# Designing a minibinder for Vibrio vulnificus YebE

The target is the protein YebE from Vibrio vulnificus, or possibly one domain of it.

Target sequence: MAYKVYNDWQGTQPNTGVTEAYNPQDNHHSVLIIKAMIAMAKADGHIDQQEMAQIEQALSEMNADEQVRQLVQQELQKPLDPTDIAKLATSPQQASEIYLASLIIADEQSFMEKAYLQELAKQLQLAPEVIEQLEQQLR

Starting binder: QHEEEFFIPLLALLLYIIANKRKAKSISIEEDEDGNLIVYFYTKDKIRVIIFFYDENGNLSLEAFISKKKKKQ

Computed backbone of the complex, before any changes:
């Protein structure tokens, strides 16, 4: 009965009939993670033209919708800016996810990668103990 | 529900490009029975494990940790 009650509650939410325009931020954690990963890879020295073409071809093969394709293409072409990535976080959980995804990509941590990570953590407003905890997951 | 159809292959491709760029030894990708994506990123002396999972709203999230290789120090 709890399963049926939960489904009935979801079906009675008054958000039906309201058409909401697509908003890239509404799509959400997958986009956040992908953007964080692309940005960190660019801090490493780039994603080059061949790699951009591979990503674009993969999106085409998946029949990704045009908005997703444009979002990824725009992120690939943007200048590296940790502030742009940090502002995507709307919760402490999202901030931690962005930083963790960036740490994974920053494998060997060149000086450029370390500088990017330090600024990203600052802009995400991560507490020092949270930063230490996340970094310890990868040591 | 079908959102994972474009993001999971894209994540795998992106990780593969990055691993090759950094001359990582290899990458291994699995999917478990709950639909979580498990990525093993093999380096010289450790294995980084990344788990992409779906929360109760269907949103992709991630968790990461180190799985230490059982080798002589």
């Amino acid at each position: 009965m709890a399963y049926k009650v939960y489904n009935d509650w979801q079906g009675t939410q008054p958000n039906t009939g309201v058409t909401e325009a697509y908003n890239p931020q509404d799509n959400h954690h997958s986009v956040l993670i992908i953007k964080a990963m692309i940005a960190m890879a660019k801090a490493d020295g780039h994603i080059d033209q061949q790699e951009m073409a591979q990503i674009e071809q993969a999106l085409s093969e998946m029949n990704a919708d045009e908005q997703v394709r444009q979002l990824v293409q725009q992120e690939l072409q943007k200048p590296l800016d940790p502030t742009d990535i940090a502002k995507l976080a709307t919760s402490p959980q999202q901030a931690s996810e962005i930083y963790l995804a960036s740490l994974i990509i920053a494998d060997e941590q060149s000086f450029m990668e370390k500088a990017y990570l330090q600024e990203l953590a600052k802009q995400l407003q991560l507490a020092p103990e949270v930063i230490e905890q996340l970094e310890q997951q990868l040591r | 529900q079908h959102e994972e159809e474009f993001f999971i292959p894209l994540l795998a491709l992106l990780l593969y490009i990055i691993a090759n760029k950094r001359k990582a030894k290899s990458i291994s990708i699995e999917e478990d029975e709950d639909g979580n994506l498990i990525v093993y990123f093999y380096t010289k002396d450790k294995i980084r494990v990344i788990i992409f999972f779906y929360d109760e709203n269907g949103n992709l999230s991630l968790e990461a940790f180190i799985s230490k290789k059982k080798k002589k120090q």

All structures and binding changes described here are computer predictions, not laboratory measurements.

1. The replacement L62E falls on the binder's fourth strand, where Leu62 rests against the target's Ile33, Leu100 and Ala101. Is this design predicted to bind better than the starting one, worse, or the same? Worse. The model cannot place it on the target with confidence, so there are no new contacts to describe. Burying a charged carboxylate among nonpolar side chains is probably too costly. The starting design remains the current lead.

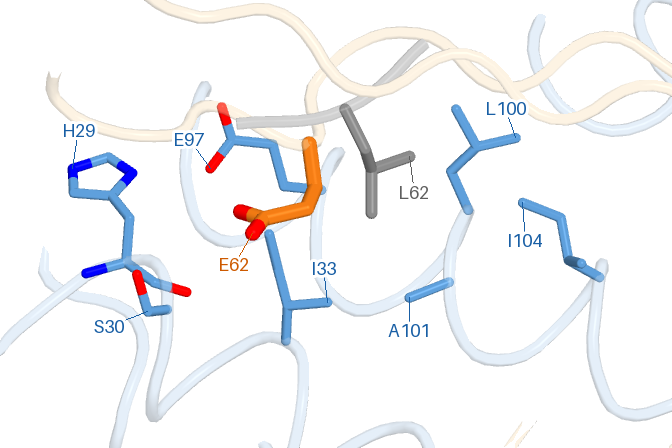
L62E laid onto the earlier design's pose near target Ile33, Leu100 and Ala101, with the old side chain gray, the new one orange and target residues blue. Only one of the repeated predictions is pictured each time, with dashes for its possible hydrogen bonds; the text follows the consensus of the predictions, so the two can differ.

2. Binder Arg48, on the third strand, forms a salt bridge with the target's Asp107 and a hydrogen bond to the backbone of its Ile104. How does R48Y alter the predicted interaction? It leaves it about the same, and the replacement is not kept. Tyr48 hydrogen-bonds to Asp107, and the binder moves, trading some contacts along its first helix for others. A neutral hydrogen-bonding group seems able to stand in for the positive charge.

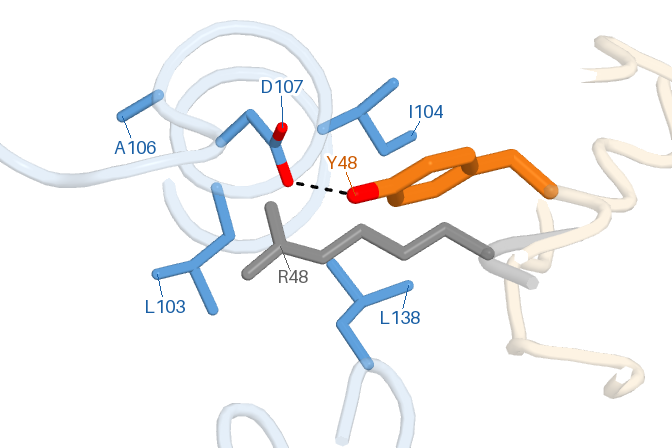
R48Y beside target Ile104 and Asp107.

3. Tyr16, in the binder's first helix, has no consistent contact with the target. What is the predicted binding outcome of Y16R? An improvement, and this design becomes the current lead. Arg16 has no lasting contact either, but the binder resettles. Its Leu15 reaches the target's Ile105, its Lys21 meets target Gly45, and its Arg48 swaps target Asp107 for Glu108 as a salt-bridge partner. The effect appears indirect, and the contacts do not show its cause.

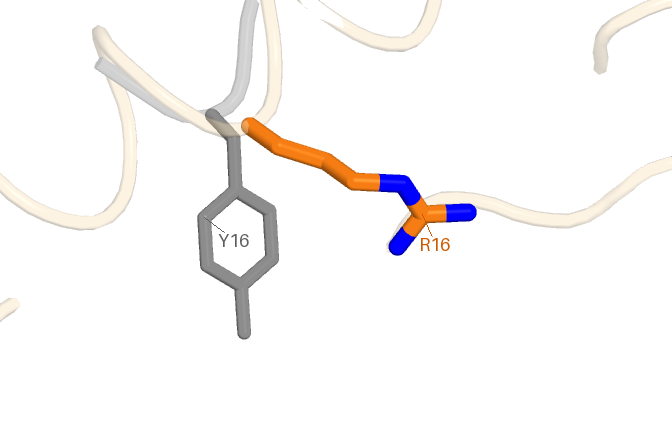
Y16R with the old binder laid onto the new pose and no target residue near enough to draw.

4. Further along that helix, Lys21 touches the target's Gly45 and Ile47, hydrogen-bonds to the backbone of His46 and pairs with Glu51. Is the K21R design expected to bind more tightly than the current lead? Yes, more tightly, and it takes over as the lead. With an adjustment of the pose, Arg21 forms salt bridges with both Asp44 and Glu51 and hydrogen-bonds to the backbone of Ala41, Gly45 and His46. Arginine's broad guanidinium group donates hydrogen bonds in several directions, which likely suits this acidic loop region better than lysine's single amino group.

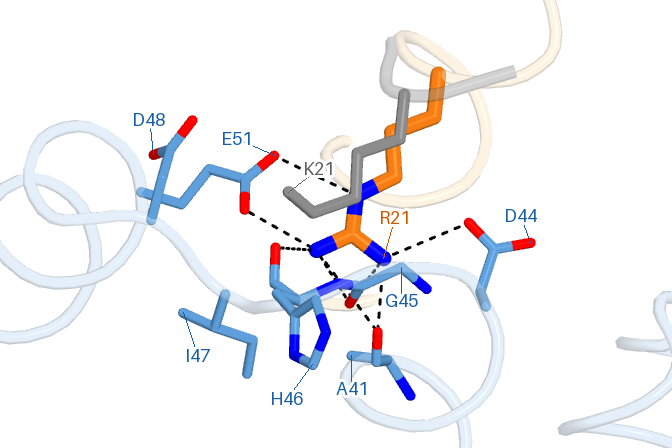
K21R among target Ala41, Asp44, Gly45, His46 and Glu51.

5. The neighboring binder residue, Arg22, makes salt bridges with the target's Asp44 and Glu113 and hydrogen-bonds to the backbone of Ile105. Is the R22E design a stronger predicted binder than the current lead? No, it is far weaker, and Arg22 stays. Glu22 puts a negative charge close to Asp44, and the binder is displaced. Turning attraction into repulsion, while also removing a hydrogen-bond donor, is the likely cause.

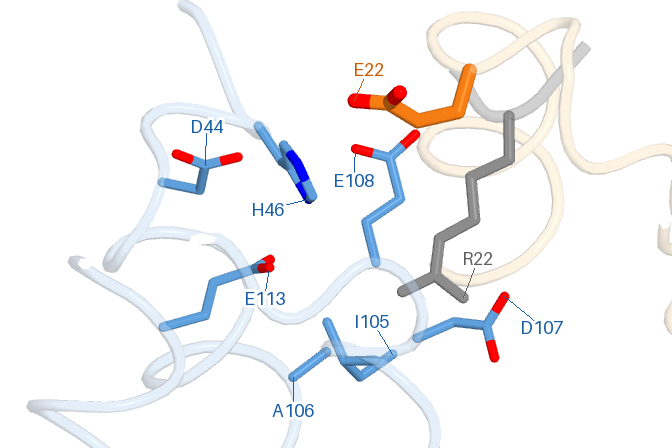
R22E near target Asp44, Ile105 and Glu113.

6. Leu11, in the binder's helix, lies against Ile33, Ile34 and Met37 on a target helix. With L11V, is predicted binding better, worse, or the same? Better, and this design is the new lead. Val11 touches only Met37, so added contact cannot explain the gain. The shorter side chain may ease crowding between the helices while keeping the spot nonpolar.

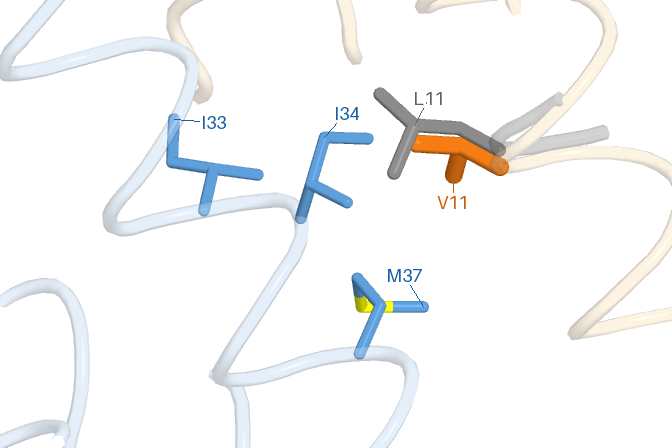
L11V facing target Ile33, Ile34 and Met37.

7. Ile66, on the binder's fourth strand, leans on Gln137 and Leu138 near the end of the target chain. What does I66N do to the modelled interaction? It diminishes it, and the replacement is dropped. Asn66 hydrogen-bonds to the backbone of Gln137 but gives up the nonpolar contact with Leu138. The binder also moves, and its Leu15 loses target Ile105. An exposed hydrogen bond, which competes with water, is probably poor compensation for the lost packing.

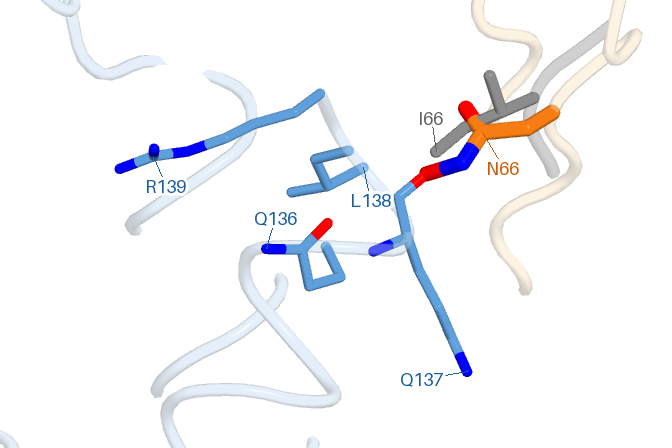
I66N near target Gln137 and Leu138, with the old binder laid onto the new pose.

8. Leu15, midway along the binder's helix, touches the target's Met37 and Ile105. What binding outcome is computed for L15E? A large reduction, so Leu15 is retained. No reliable bound arrangement emerges for this design. Glutamate would have to shed its water between hydrophobic side chains that offer no countercharge, which plausibly disrupts the middle of the interface.

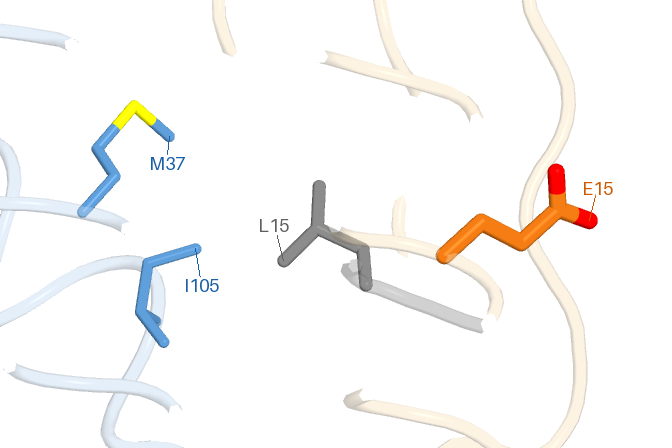
L15E beside target Met37 and Ile105.

9. In the current lead, binder Arg48 lies against the target's Ile104 and Leu138 and hydrogen-bonds to the backbone of Leu138. Does R48E give tighter predicted binding? No, much looser, and the lead is unchanged. The model is again unsure where the binder sits. Since tyrosine was tolerated here in an earlier design, losing the positive charge is unlikely to be the whole reason. Glutamate cannot donate a hydrogen bond as arginine and tyrosine can, and the target's nearby Asp107 may repel it.

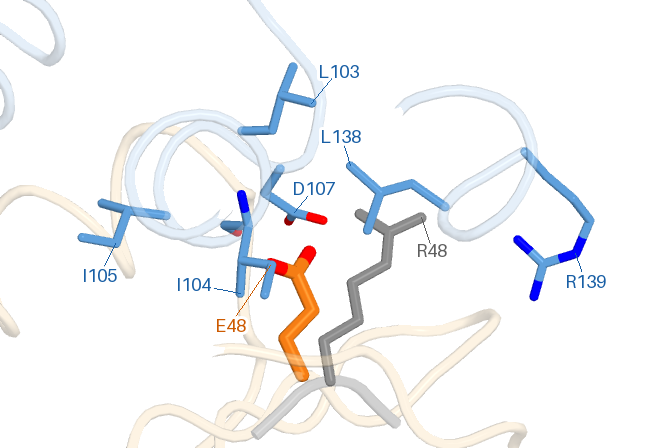
R48E laid onto the earlier design's pose near target Ile104, Asp107 and Leu138.

10. Glu4, near the start of the binder's helix, makes no lasting contact with the target. Is the E4T design predicted to be a stronger binder than the current lead? No, about equivalent, and it is not adopted. Thr4 also stays clear of the target, which suggests that this position contributes little to the interface.

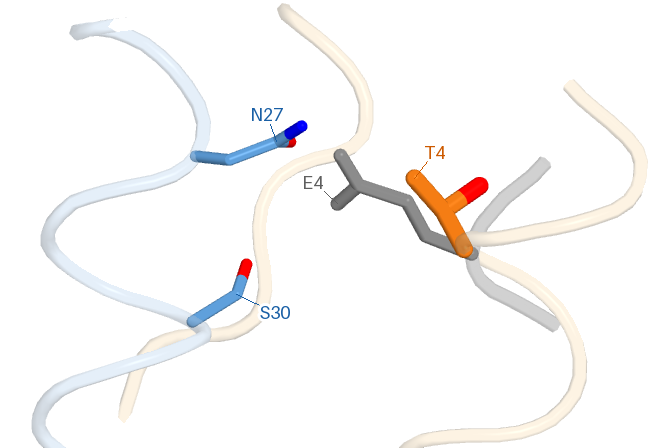
E4T with target Asn27 and Ser30.

11. Leu60, on the binder's fourth strand, nestles against the target's Ser30, Ile33 and Ile34, and its backbone hydrogen-bonds to Ser30. Does L60Y leave predicted binding better, worse, or the same? Far worse, so Leu60 stays. Tyr60 still bonds to Ser30 through its backbone but loses the side-chain packing. The binder moves, separating its Phe41 from target Ile105 and its Ile50 from target Ala101. The long, rigid tyrosine probably cannot fit where leucine does.

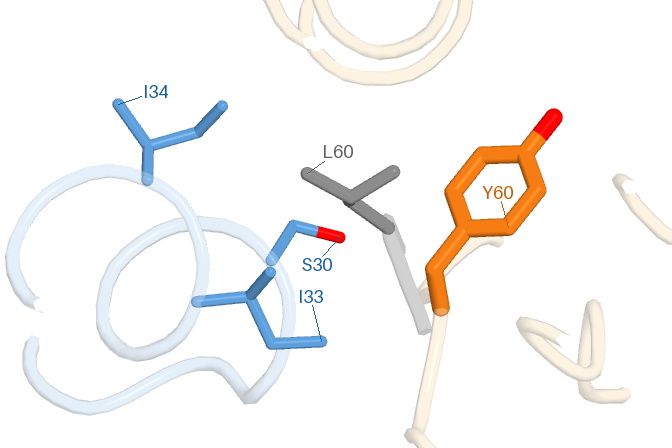
L60Y next to target Ser30, Ile33 and Ile34.

12. Phe41, on the binder's second strand, covers the target's Ile104 and Ile105. How does F41Y change the computed interaction? It weakens it, and the replacement is discarded. Tyr41 only grazes Ile104 and Ala106, and in the altered pose binder Ile50 loses the target's Ala101 and Ile105. The only addition is a hydroxyl, whose bulk and need for a polar partner seem ill suited to this hydrophobic patch.

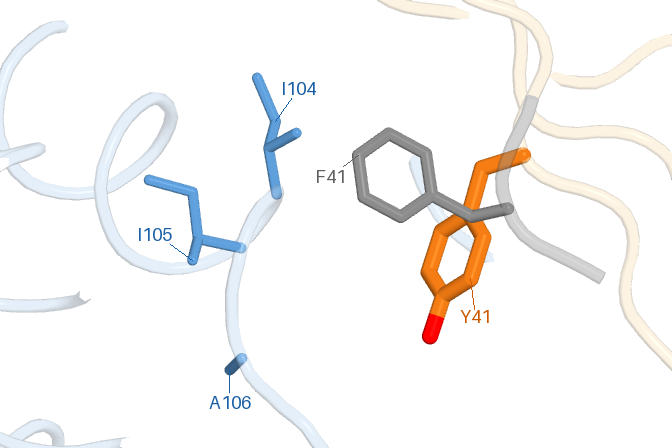
F41Y near target Ile104, Ile105 and Ala106.

13. The binder's Ala64, on the fourth strand, touches the target's Leu100. What is the expected binding outcome of A64I? An improvement, making this design the current lead. Ile64 keeps the contact with Leu100 and also reaches Ala101. The larger nonpolar side chain probably fills space against this target helix that alanine leaves empty.

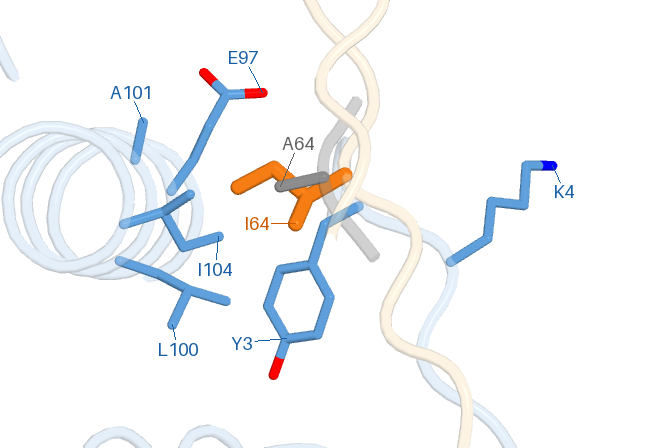
A64I against target Leu100 and Ala101.

14. On the same strand, binder Leu62 now contacts the target's Ile33, Glu97 and Ala101. Is the L62F design modelled to bind more tightly than the current lead? No, far less tightly, and Leu62 is kept. Phe62 touches the target's Tyr3, Ile33, Leu100, Ala101 and Ile104 and makes a backbone hydrogen bond with Ala2. However, the binder is repositioned, and its Phe41 and Arg48 both lose target Ile104. The ring may gain its contacts at the expense of the overall fit. Together with L62E, this suggests a site that needs both nonpolar character and moderate size.

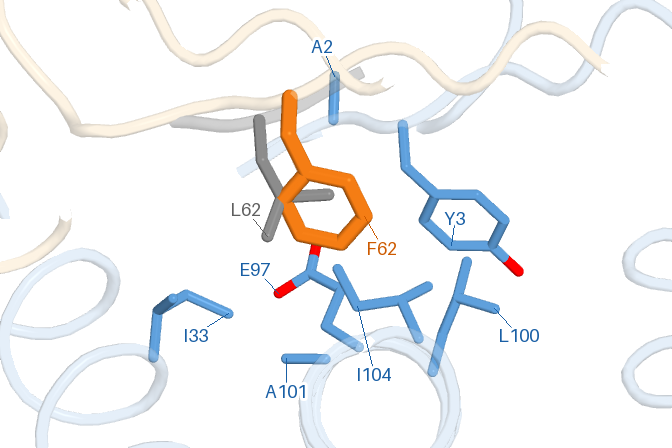
L62F among target Ala2, Tyr3, Ile33, Leu100, Ala101 and Ile104.

15. Phe6, early in the binder's helix, rests on the target's Met62, Asn63 and Ala64. Does F6Q make a stronger predicted binder? No, a roughly equivalent one, and the lead stands. Gln6 still touches target Ala64 and adds a hydrogen bond to the backbone of Asp65. At this edge of the interface, a polar contact appears able to offset the lost aromatic packing.

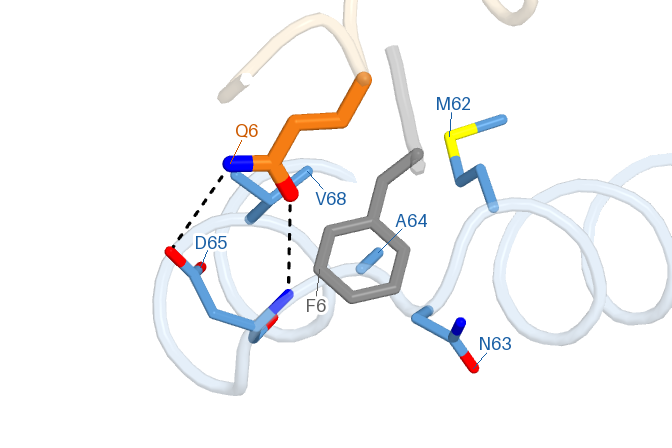
F6Q near target Met62, Asn63, Ala64 and Asp65.

16. Next to it, binder Phe7 meets the target's Ser30, Ile34 and Val68. Is the F7L design expected to bind better than the current lead, worse, or the same? About the same, so it is not carried forward. Leu7 loses Ser30 but holds on to Ile34 and Val68, while binder Ile18 picks up target Met40. Leucine seems to preserve the useful hydrophobic contacts without a ring.

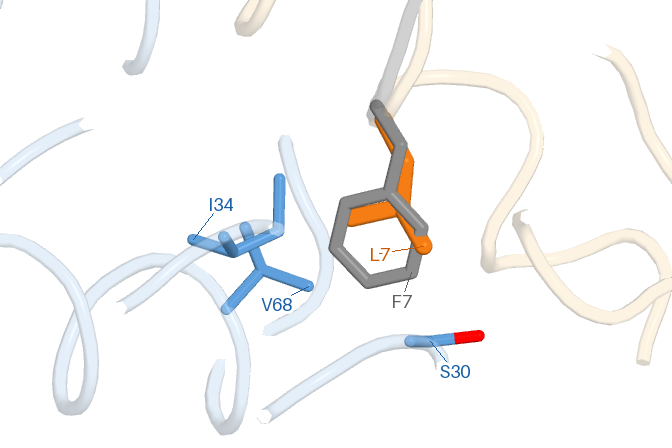
F7L facing target Ser30, Ile34 and Val68.

17. Binder Arg21 pairs with the target's Asp44 and Glu51 and hydrogen-bonds to the backbone of Ala41, Gly45 and His46. How does R21Y affect the predicted interaction? It diminishes it greatly, and Arg21 stays. Tyr21 touches His46 and hydrogen-bonds to Glu51, but the salt bridges and backbone bonds are gone. The binder's Leu14 and Leu15 also come away from target Met37. Comparing lysine, arginine and tyrosine suggests that this site rewards positive charge combined with generous hydrogen bonding.

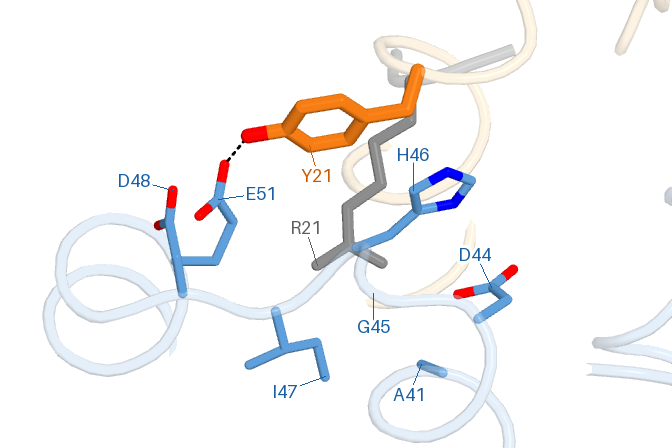
R21Y among target Asp44, Gly45, His46 and Glu51.

18. Ile18, in the binder's helix, sits against the target's Ala41 and Asp44. What is the modelled binding outcome of I18R? A large reduction, and the replacement is not kept. Arg18 touches Ala41 and Ile105 and gains a salt bridge with Glu113. Yet the binder shifts, its Leu15 loses target Met37, and its Arg21 loses the hydrogen bond to target Gly45. A long, charged side chain here probably disturbs its neighbors by more than the salt bridge repays.

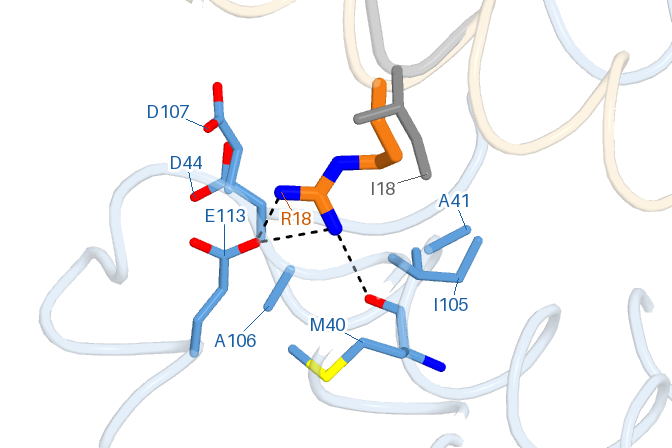
I18R near target Ala41, Asp44, Ile105 and Glu113.

The best design overall is the one from trial 13, which carries L11V, Y16R, K21R and A64I. It is predicted to bind far better than the starting design, and its interface is modelled with confidence.

Final binder: QHEEEFFIPLVALLLRIIANRRKAKSISIEEDEDGNLIVYFYTKDKIRVIIFFYDENGNLSLEIFISKKKKKQ

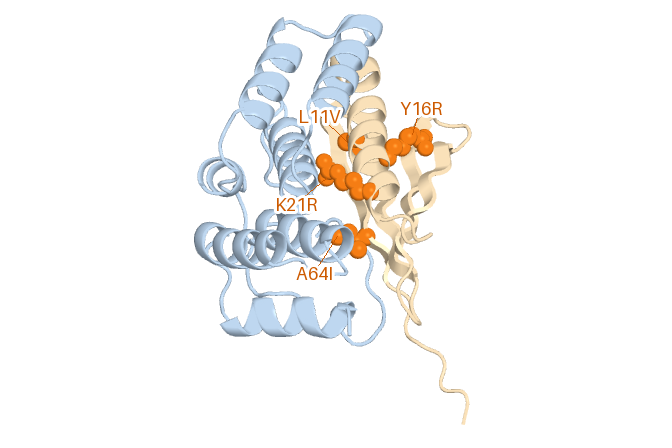
The whole final complex, with the target pale blue, the binder pale orange and the side chains that differ from the start as orange spheres.

Against YebE, the predictions favor a closely fitted hydrophobic surface over the target's Ile33, Ile34, Met37, Leu100, Ala101, Ile104 and Ile105. On the binder's helix, that means a small valine at 11 and nonpolar side chains at 15 and 18. On its strands, it means phenylalanine at 41, leucine at 60 and 62, and isoleucine at 64 and 66, the last reaching target Leu138. Binder Leu10, Leu13, Leu14, Ile17, Ile50 and Phe52 also line the interface, though they were never varied.

Beside this surface, the predictions favor arginine at binder positions 21 and 22, facing the acidic region around the target's Asp44 and Glu51. Position 48 appears to need a hydrogen-bond donor, and arginine at 16 helps for unclear reasons. Positions 4, 6 and 7 tolerate the replacements tried. The changes predicted to weaken binding, and so to avoid, are negative charge at 22 or 48, loss of the positive charge at 21, charged or polar groups in the hydrophobic contacts at 15, 18, 41, 62 and 66, and aromatic rings at 60 or 62.